Design review: a minibinder against a bacterial lipocalin-like protein

A tryptophan in one strand of the target is the landmark of this site, where the N-terminal loop of a 70-residue minibinder lies across a patch of aromatic and aliphatic side chains. The target is a bacterial lipocalin-like domain-containing protein, or possibly one domain of it. Every structure and outcome here reflects a computational model's reading of the interface, and none is a laboratory measurement.

Target sequence: MRKFGVLLSIFVLLTAFTCENEPLEGDFVSENPSSCEDAIAVTAQAALDFIGVNDDNYTTLCVAYRNALEAQIDACGDPDGSLQLAVNDLGNCDNNQPLGVAGTWLLTAWNVVEPLDLNNDGTENTNLLDEMDCYTNETLVLNGDNTGTAMSTSYAEFDIFIEAGTENSFDFTINCIEEIENTNVTWTQDGNIVSIDDGFSVSDWTLVGNTLSITIPEGFSVINAEDAEVTVTQDLTFIYTKQ

Starting binder: MNYPEWLPRPYITIQIGDEVFEGQKDAFYDPDRGELIYVFEKDGQEVEVVFAVDDERRARLIEVRRSPLQ

Predicted structure:
Amino acid sequence: MRKFGVLLSIFVLLTAFTCENEPLEGDFVSENPSSCEDAIAVTAQAALDFIGVNDDNYTTLCVAYRNALEAQIDACGDPDGSLQLAVNDLGNCDNNQPLGVAGTWLLTAWNVVEPLDLNNDGTENTNLLDEMDCYTNETLVLNGDNTGTAMSTSYAEFDIFIEAGTENSFDFTINCIEEIENTNVTWTQDGNIVSIDDGFSVSDWTLVGNTLSITIPEGFSVINAEDAEVTVTQDLTFIYTKQ
Amino acid sequence: MNYPEWLPRPYITIQIGDEVFEGQKDAFYDPDRGELIYVFEKDGQEVEVVFAVDDERRARLIEVRRSPLQ
Repeated sequence: MRKFGVLLSIFVLLTAFTCENEPLEGDFVSENPSSCEDAIAVTAQAALDFIGVNDDNYTTLCVAYRNALEAQIDACGDPDGSLQLAVNDLGNCDNNQPLGVAGTWLLTAWNVVEPLDLNNDGTENTNLLDEMDCYTNETLVLNGDNTGTAMSTSYAEFDIFIEAGTENSFDFTINCIEEIENTNVTWTQDGNIVSIDDGFSVSDWTLVGNTLSITIPEGFSVINAEDAEVTVTQDLTFIYTKQ
Repeated sequence: MNYPEWLPRPYITIQIGDEVFEGQKDAFYDPDRGELIYVFEKDGQEVEVVFAVDDERRARLIEVRRSPLQ
């Protein structure tokens, strides 16, 4: 499964189609006066659909609603200008709202301070996600009603093998195990601090732009057996990026 | 600082010869003793697998401690 944020980045191409993304095939738009009633029905449905708007569907619902309003103006007229005001309020259907906390957040970093080569490919990385093929779809969904869900889709098992009769002849591998687990959370916000309560503890996350991050002091302790060099403890920084 | 359970963490399995320790319950580092300790439960016992860590961050297995649960 590709990361959702990458797929949504292609939306730029889809927004150029605003006239083509109508869910109805244009059969409701007519050059004749009888099409006014059809245009009103389409607008009413688009307005109802817009009540369910969120960051993921805004462009689609906005374009549908704007197109329906414009078709209604063409078919029925707009003697008091109220339909044109609604069109103007929708604008060009770009999402101009500043990114808030509510939304879908994807885990994009699991950072250590000193670079590591955990997968033994000769490349050291500070982002442990680049050292493993694991944790690729970890999401945090935060809802506007201050609820949310943290979804884990996998976990990494670090296998250390020590030959009997040796003290430091280690073999070290990483296995990714697919397992879906959801954790219900609640959250509050005070400025740029988002406090997330998972029912066991509260963690304070820092919001900067489109990222939520937390640093766990001394959170990483793994034995790297290649040279018997161990990064005994390092601070861990987790970064979720808004999709 | 709490480490939220829903975040990634290393889950360690240690095999020493033919004996496997899995289902890690805890891991901690004692800086006064220079020891990295992984805690497991196996065969009704608490098992600590203890590594000495030197000034150059090299680990050496020094002990497998077993104690009764409770």

The landmark is target W205, which meets binder W6 and L7. Further along, the binder's first strand pairs with target residues F158 to I162, and its later strands face the target loops around E167 and I223. Throughout, residues numbered up to 70 are the binder's and those above 100 are the target's. Each candidate is built on the working design, the best so far, and compared with it.

Candidate 1. The sequence containing I16E is predicted to bind the target more loosely. I16 sits at the end of the binder's first strand, against target I162. Glutamate still reaches I162, so the likely cost is chemical: a carboxylate lies beside a hydrocarbon side chain that cannot compensate its charge. The edit is dropped.

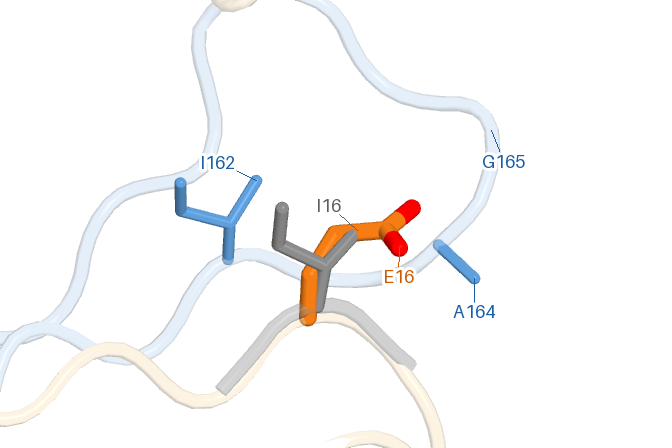
I16E near target I162, A164 and G165, with the old side chain gray, the new one orange and target residues blue. Here and below, any dashes link polar atoms that lie close in one sampled model; the text follows the consensus of the predictions, so the two can differ.

Candidate 2. Predicted engagement of the target by the R9Q variant persists essentially unchanged. Arginine and glutamine at this loop position both only graze target W110, Y135 and A156, which suggests that the positive charge contributes little. Neighbouring P10 and Y11 lose some packing without evident cost. The working design keeps R9.

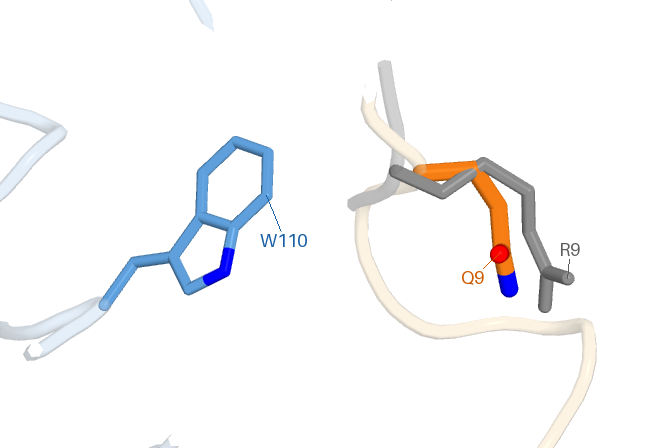
R9Q beside target W110.

Candidate 3. The Y3W and Q15E variant binds, in the model, about as strongly as the working design. Tryptophan covers the same target residues as the loop tyrosine: I216, G219, L236 and F238. In the first strand, E15 retains the backbone hydrogen bonds to I160 and I162 and the contact with F161, but brings its negative charge near target D159. Both edits may be tolerated, or one may offset the other. Neither is kept.

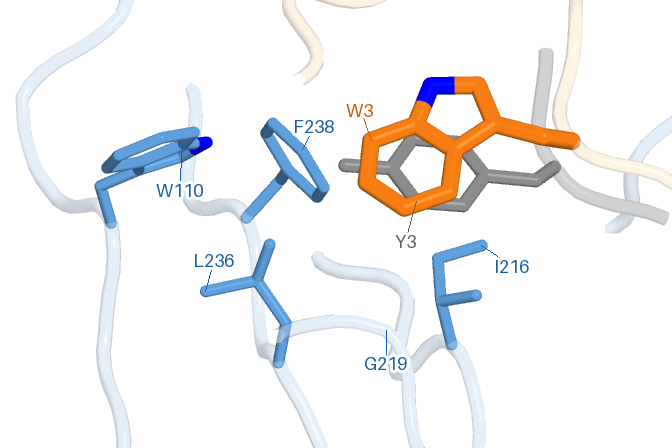
Y3W among target W110, I216, G219, L236 and F238.

Candidate 4. The predicted affinity conferred by W6M and E56R roughly equals that of the working design. W6 fills a pocket lined by target L140, A150, T183, W205 and Y240 and hydrogen-bonds to D198. Methionine gives up T183 and Y240, picks up I196, and bonds to D198 through its backbone. A flexible hydrophobic chain therefore appears able to stand in for the ring. Loop position 56 only brushes E229 with either charge. Both edits are set aside.

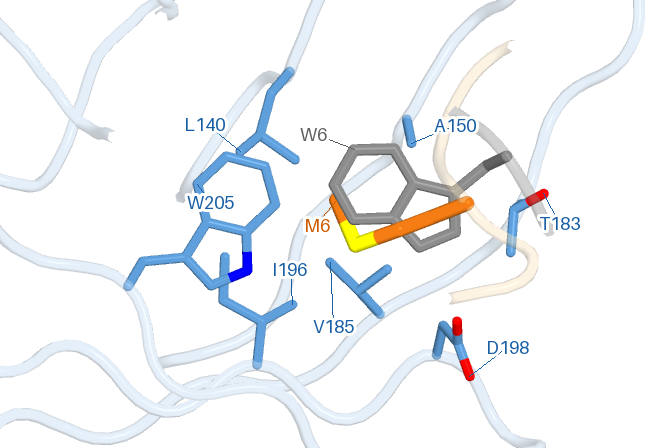
W6M with target L140, A150, I196, D198 and W205 among its neighbours.

Candidate 5. The sequence containing E5W, L7E, Y29A and F51M is predicted to bind much more loosely. The model cannot place it reliably, so only the old contacts are informative. L7 lies against target W205, F238 and Y240, and forcing a charge among those rings is a plausible cause. However, the edits also remove the Y29 ring from V232 and T233 and the F51 ring from I162, F170 and I223, while E5 had only a marginal contact with D198. No edit can be singled out, and all are discarded.

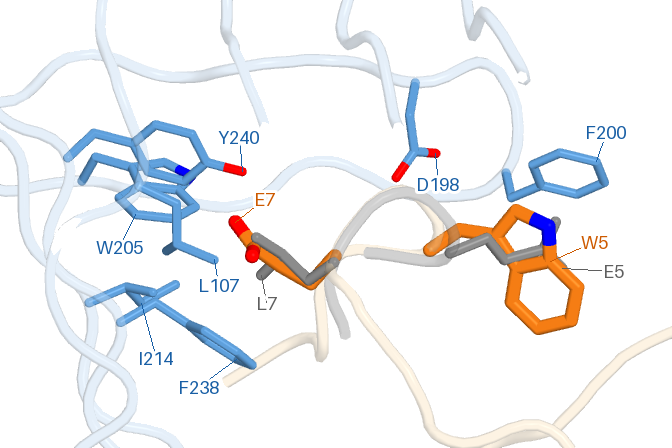
L7E and E5W, shown with target D198, F200, W205, F238 and Y240.

Candidate 6. Predicted engagement by the Y3T, W6R, I12L and Q15M variant wanes sharply. Again no dependable binding arrangement emerges. Threonine is much smaller than the ring that spanned target I216 to F238, and arginine would carry a charge into the largely hydrophobic pocket that accepted methionine. These seem likelier causes than the milder strand edits, at I12 beside F158 and I160 and at Q15 beside F161, but the four are not separated. None carries forward.

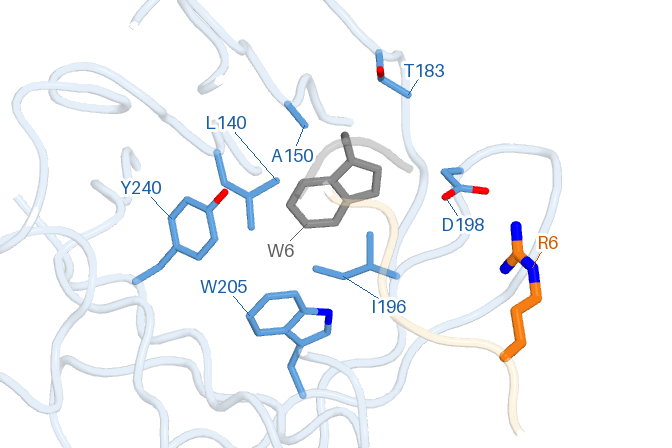
W6R, with the variant overlaid on the earlier design's pose, near target L140, D198, W205 and Y240.

Candidate 7. The Y38M variant is expected to bind about as strongly as the working design. Y38, in the fourth strand, rests against target I223 and hydrogen-bonds to the backbone of S221. Methionine loses that bond but still reaches I223, so the nonpolar contact seems to matter more than the hydroxyl. Y38 stays.

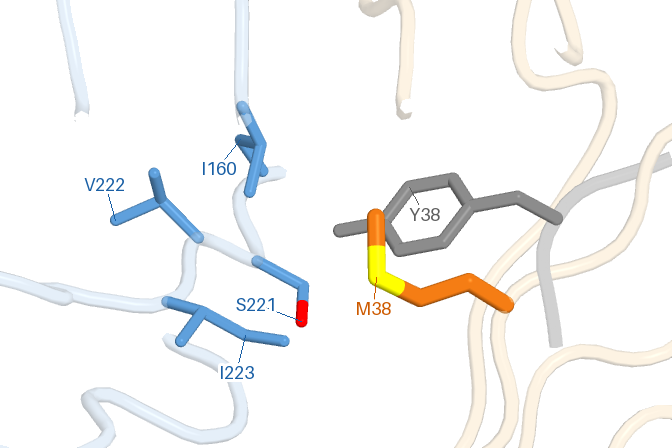
Y38M near target I160, S221, V222 and I223.

Candidate 8. The predicted affinity conferred by L61Y exceeds that of the working design. L61, in the sixth strand, touches target I162 and forms a backbone hydrogen bond with E167. Tyrosine preserves both and also lies against E167. Fuller coverage of this target loop may account for the gain. The variant becomes the working design.

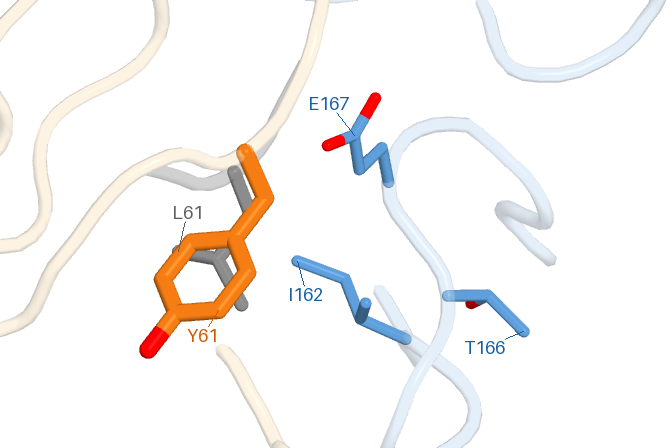
L61Y beside target I162, T166 and E167.

Candidate 9. The sequence containing L36M and A59L is predicted to bind more loosely. In the fourth strand, position 36 trades target I223 for the more polar S221. In the sixth, A59 fits against F170 and I223 with its backbone bonded to A228; leucine touches I223 and V230 but loses F170 and that bond. The adjacent R60 also loses its salt bridge to E167. Extra bulk at 59 may hold the backbones apart, although L36M could share the blame. Both edits are dropped.

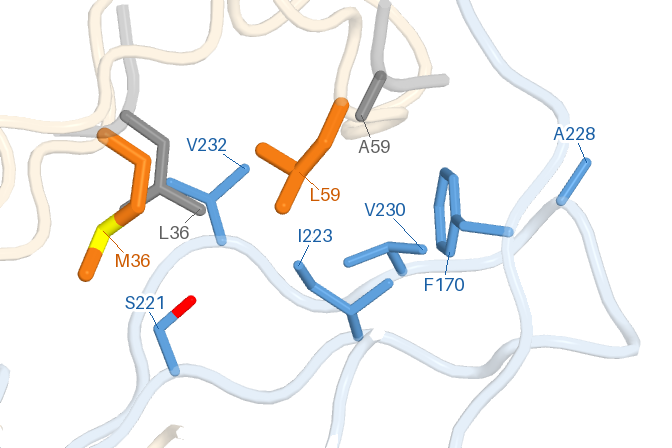
A59L and L36M with target F170, S221, I223, A228 and V230.

Candidate 10. Predicted engagement by the Y3I and I16T variant wanes. Isoleucine at 3 retains target I216 and F238 but falls short of G219 and L236, which both aromatic residues reach. Threonine at 16 still meets I162, yet next-door G17 loses its backbone bond to that residue. Either change could be responsible, and the second echoes candidate 1 in putting a polar group beside I162. Neither is kept.

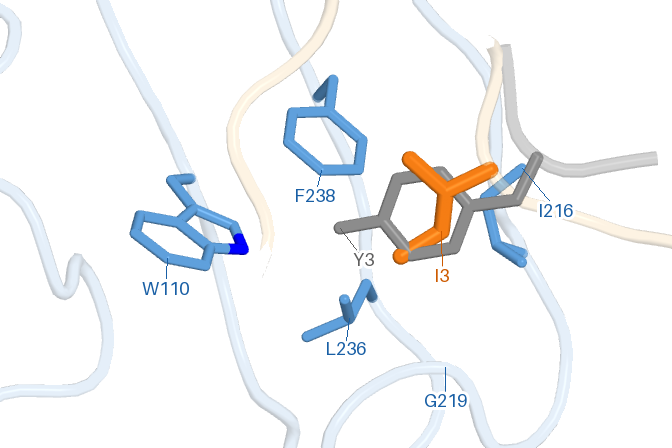
Y3I among target W110, I216, G219, L236 and F238.

Candidate 11. The Y38I variant binds, by prediction, less strongly than the working design. Tyrosine leans on target I223, whereas isoleucine makes no lasting contact with the target, and R60 comes away from E167 as well. Since methionine was tolerated here earlier, the position appears to need reach, which a short, beta-branched side chain lacks. The working design retains Y38.

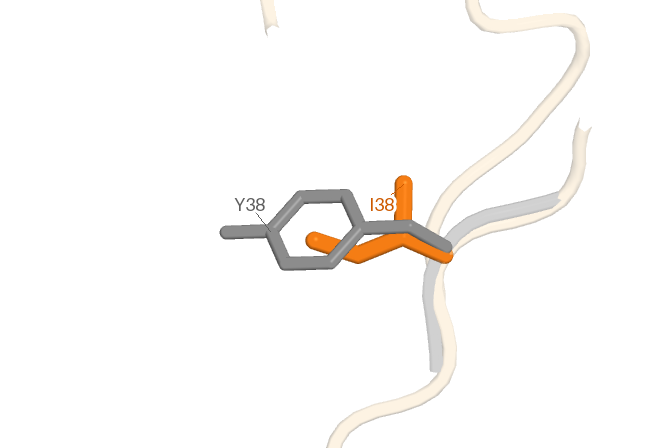
Y38I, with the old binder overlaid on the new pose and no target residue near enough to draw.

Candidate 12. The predicted affinity conferred by M1Q, Y11R, Q15F and R58K exceeds that of the working design. The N-terminal residue moves from target I216 and P217 to I214. R11 keeps the tyrosine's contact with Y155 and its backbone bond to F158. F15 preserves the strand pairing and lies across D159 as well as F161, while K58, in the sixth strand, replaces glancing contacts with a hydrogen bond to the backbone of D227. The broader side chain at 15 and the new bond at 58 are plausible contributors, but neither is isolated, and the gain comes despite losing the R60 salt bridge to E167. All four edits enter the working design.

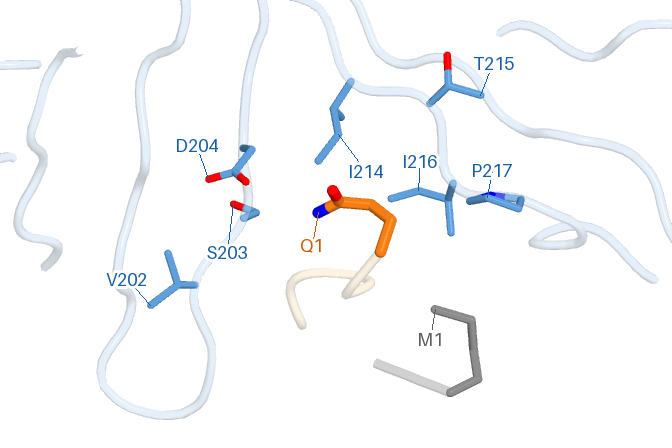
M1Q, with the old binder overlaid on the new pose, near target D204, I214, I216 and P217.

Candidate 13. The sequence containing F51L and R57I is predicted to bind more loosely. F51, in the fifth strand, bridges target I162, F170 and I223, while leucine reaches only I223. R57, in the sixth, hydrogen-bonds to the backbone of V230 through both its main chain and its side chain; isoleucine has no persistent partner. The binder also settles in a different position. Losing either anchor could explain the result, and both edits are discarded.

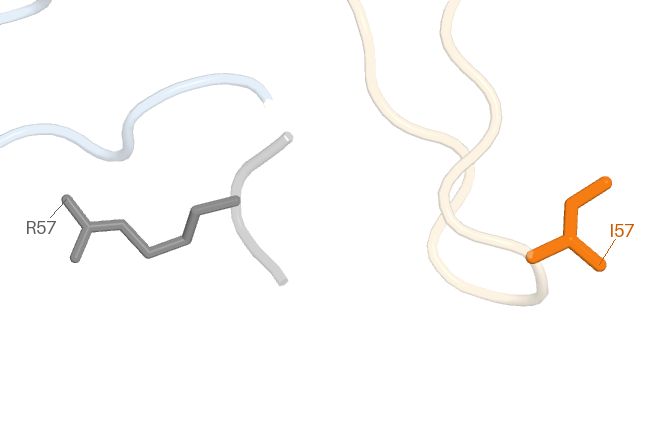
R57I, with the old binder overlaid on the new pose and no target residue within drawing range.

Candidate 14. Predicted engagement by the P4W and A59H variant wanes. Loop position 4 exchanges target S203 for I216, while Q1, N2 and Y3 each give up some contact. Histidine at 59 loses the alanine's hold on I223 and V230 and its backbone bond to A228, and the binder moves on the target. As in candidate 9, a larger residue at 59 accompanies the loss of that bond, though replacing the rigid proline may also matter. Neither edit survives.

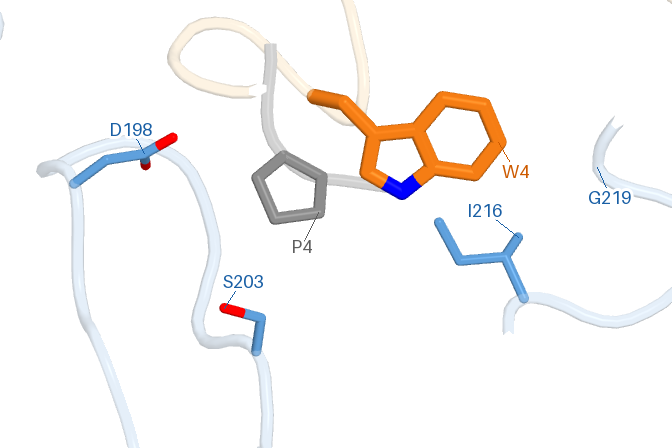
P4W near target D198, S203, I216 and G219.

Candidate 15. The Q24A and Y61L variant is computed to bind more strongly than the working design. Loop position 24 stays clear of the target before and after. By this stage Y61 touches only target I162; leucine also contacts E167 and restores the backbone bond to it, while R60 regains its salt bridge and K58 settles against D227. This reverses the edit of candidate 8, yet both gains coincide with closer contact between position 61 and E167. The preferred side chain may depend on the surrounding sequence, and an indirect effect of Q24A cannot be excluded. Both edits are carried forward.

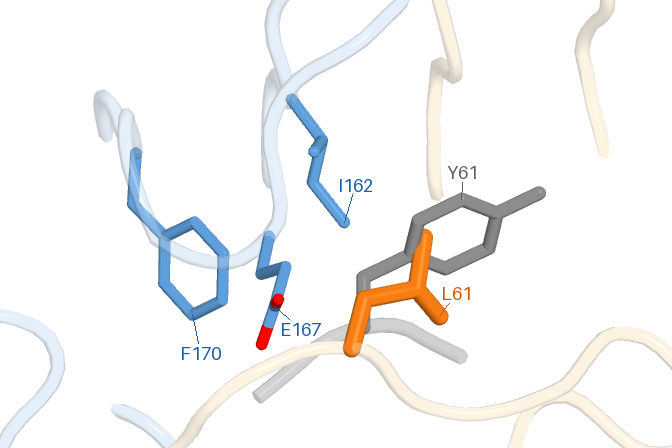
Y61L beside target I162, E167 and F170.

Candidate 16. The predicted affinity conferred by I12V roughly equals that of the working design. In the first strand, isoleucine touches target F158, while valine touches I160 instead. Both are beta-branched and hydrophobic, so one nonpolar contact probably substitutes for the other. I12 stays.

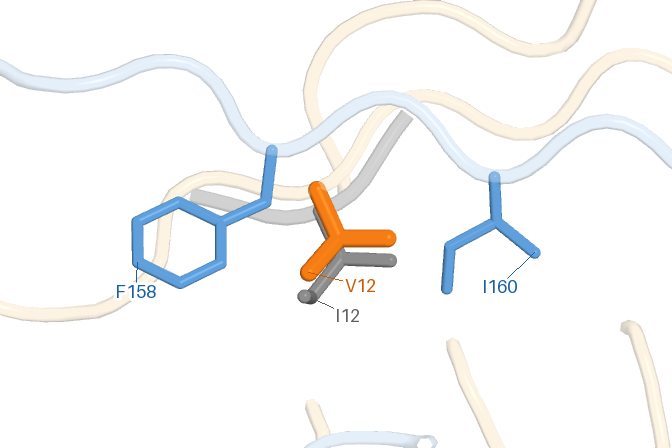
I12V between target F158 and I160.

Candidate 17. The sequence containing I12V and P31A is predicted to bind with essentially unchanged tightness. Valine again swaps target F158 for I160, and loop position 31 remains off the interface as either proline or alanine. With I12V neutral alone, P31A appears neutral too. Neither is adopted.

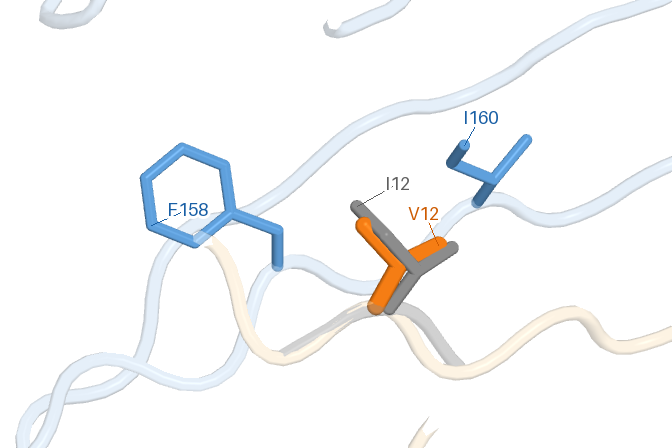
I12V in this variant, with target F158 and I160.

The best design overall is candidate 15, which differs from the start by M1Q, Y11R, Q15F, Q24A and R58K. It is predicted to bind far better than the starting binder, and its interface is modelled with confidence.

Final binder: QNYPEWLPRPRITIFIGDEVFEGAKDAFYDPDRGELIYVFEKDGQEVEVVFAVDDERKARLIEVRRSPLQ

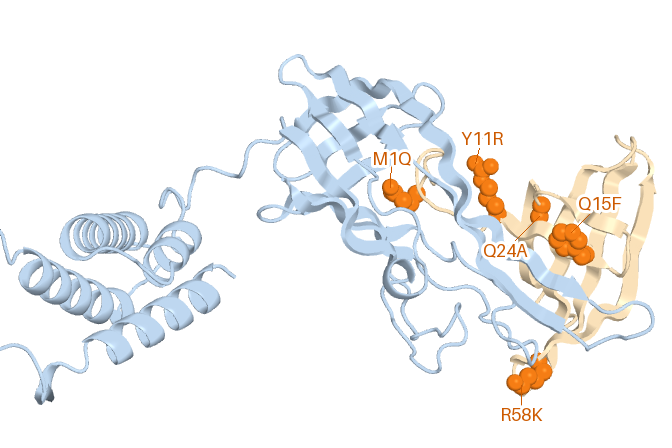
The final complex, with the target pale blue, the binder pale orange and side chains that differ from the start as orange spheres.

For this target, the predictions favor a hydrophobic N-terminal loop: an aromatic residue at 3 against I216, L236 and F238, tryptophan or methionine at 6, and leucine at 7 beside W205. Prolines 8 and 10 cover W110, though neither was varied. The first strand should stay paired with target F158 to I162, with isoleucine or valine at 12 and isoleucine at 16. Phenylalanine at 15 and lysine at 58 belong to a favored combination.

Around target I162, F170 and I223, the predictions favor leucine at 36, a long side chain at 38, phenylalanine at 51 and alanine at 59, with R57 bonded to V230 and leucine or tyrosine at 61 held against E167. Single edits argue against glutamate at 16 and isoleucine at 38. Combined edits argue, less certainly, against charge at 6 or 7, smaller residues at 3 or 51, and bulk at 59.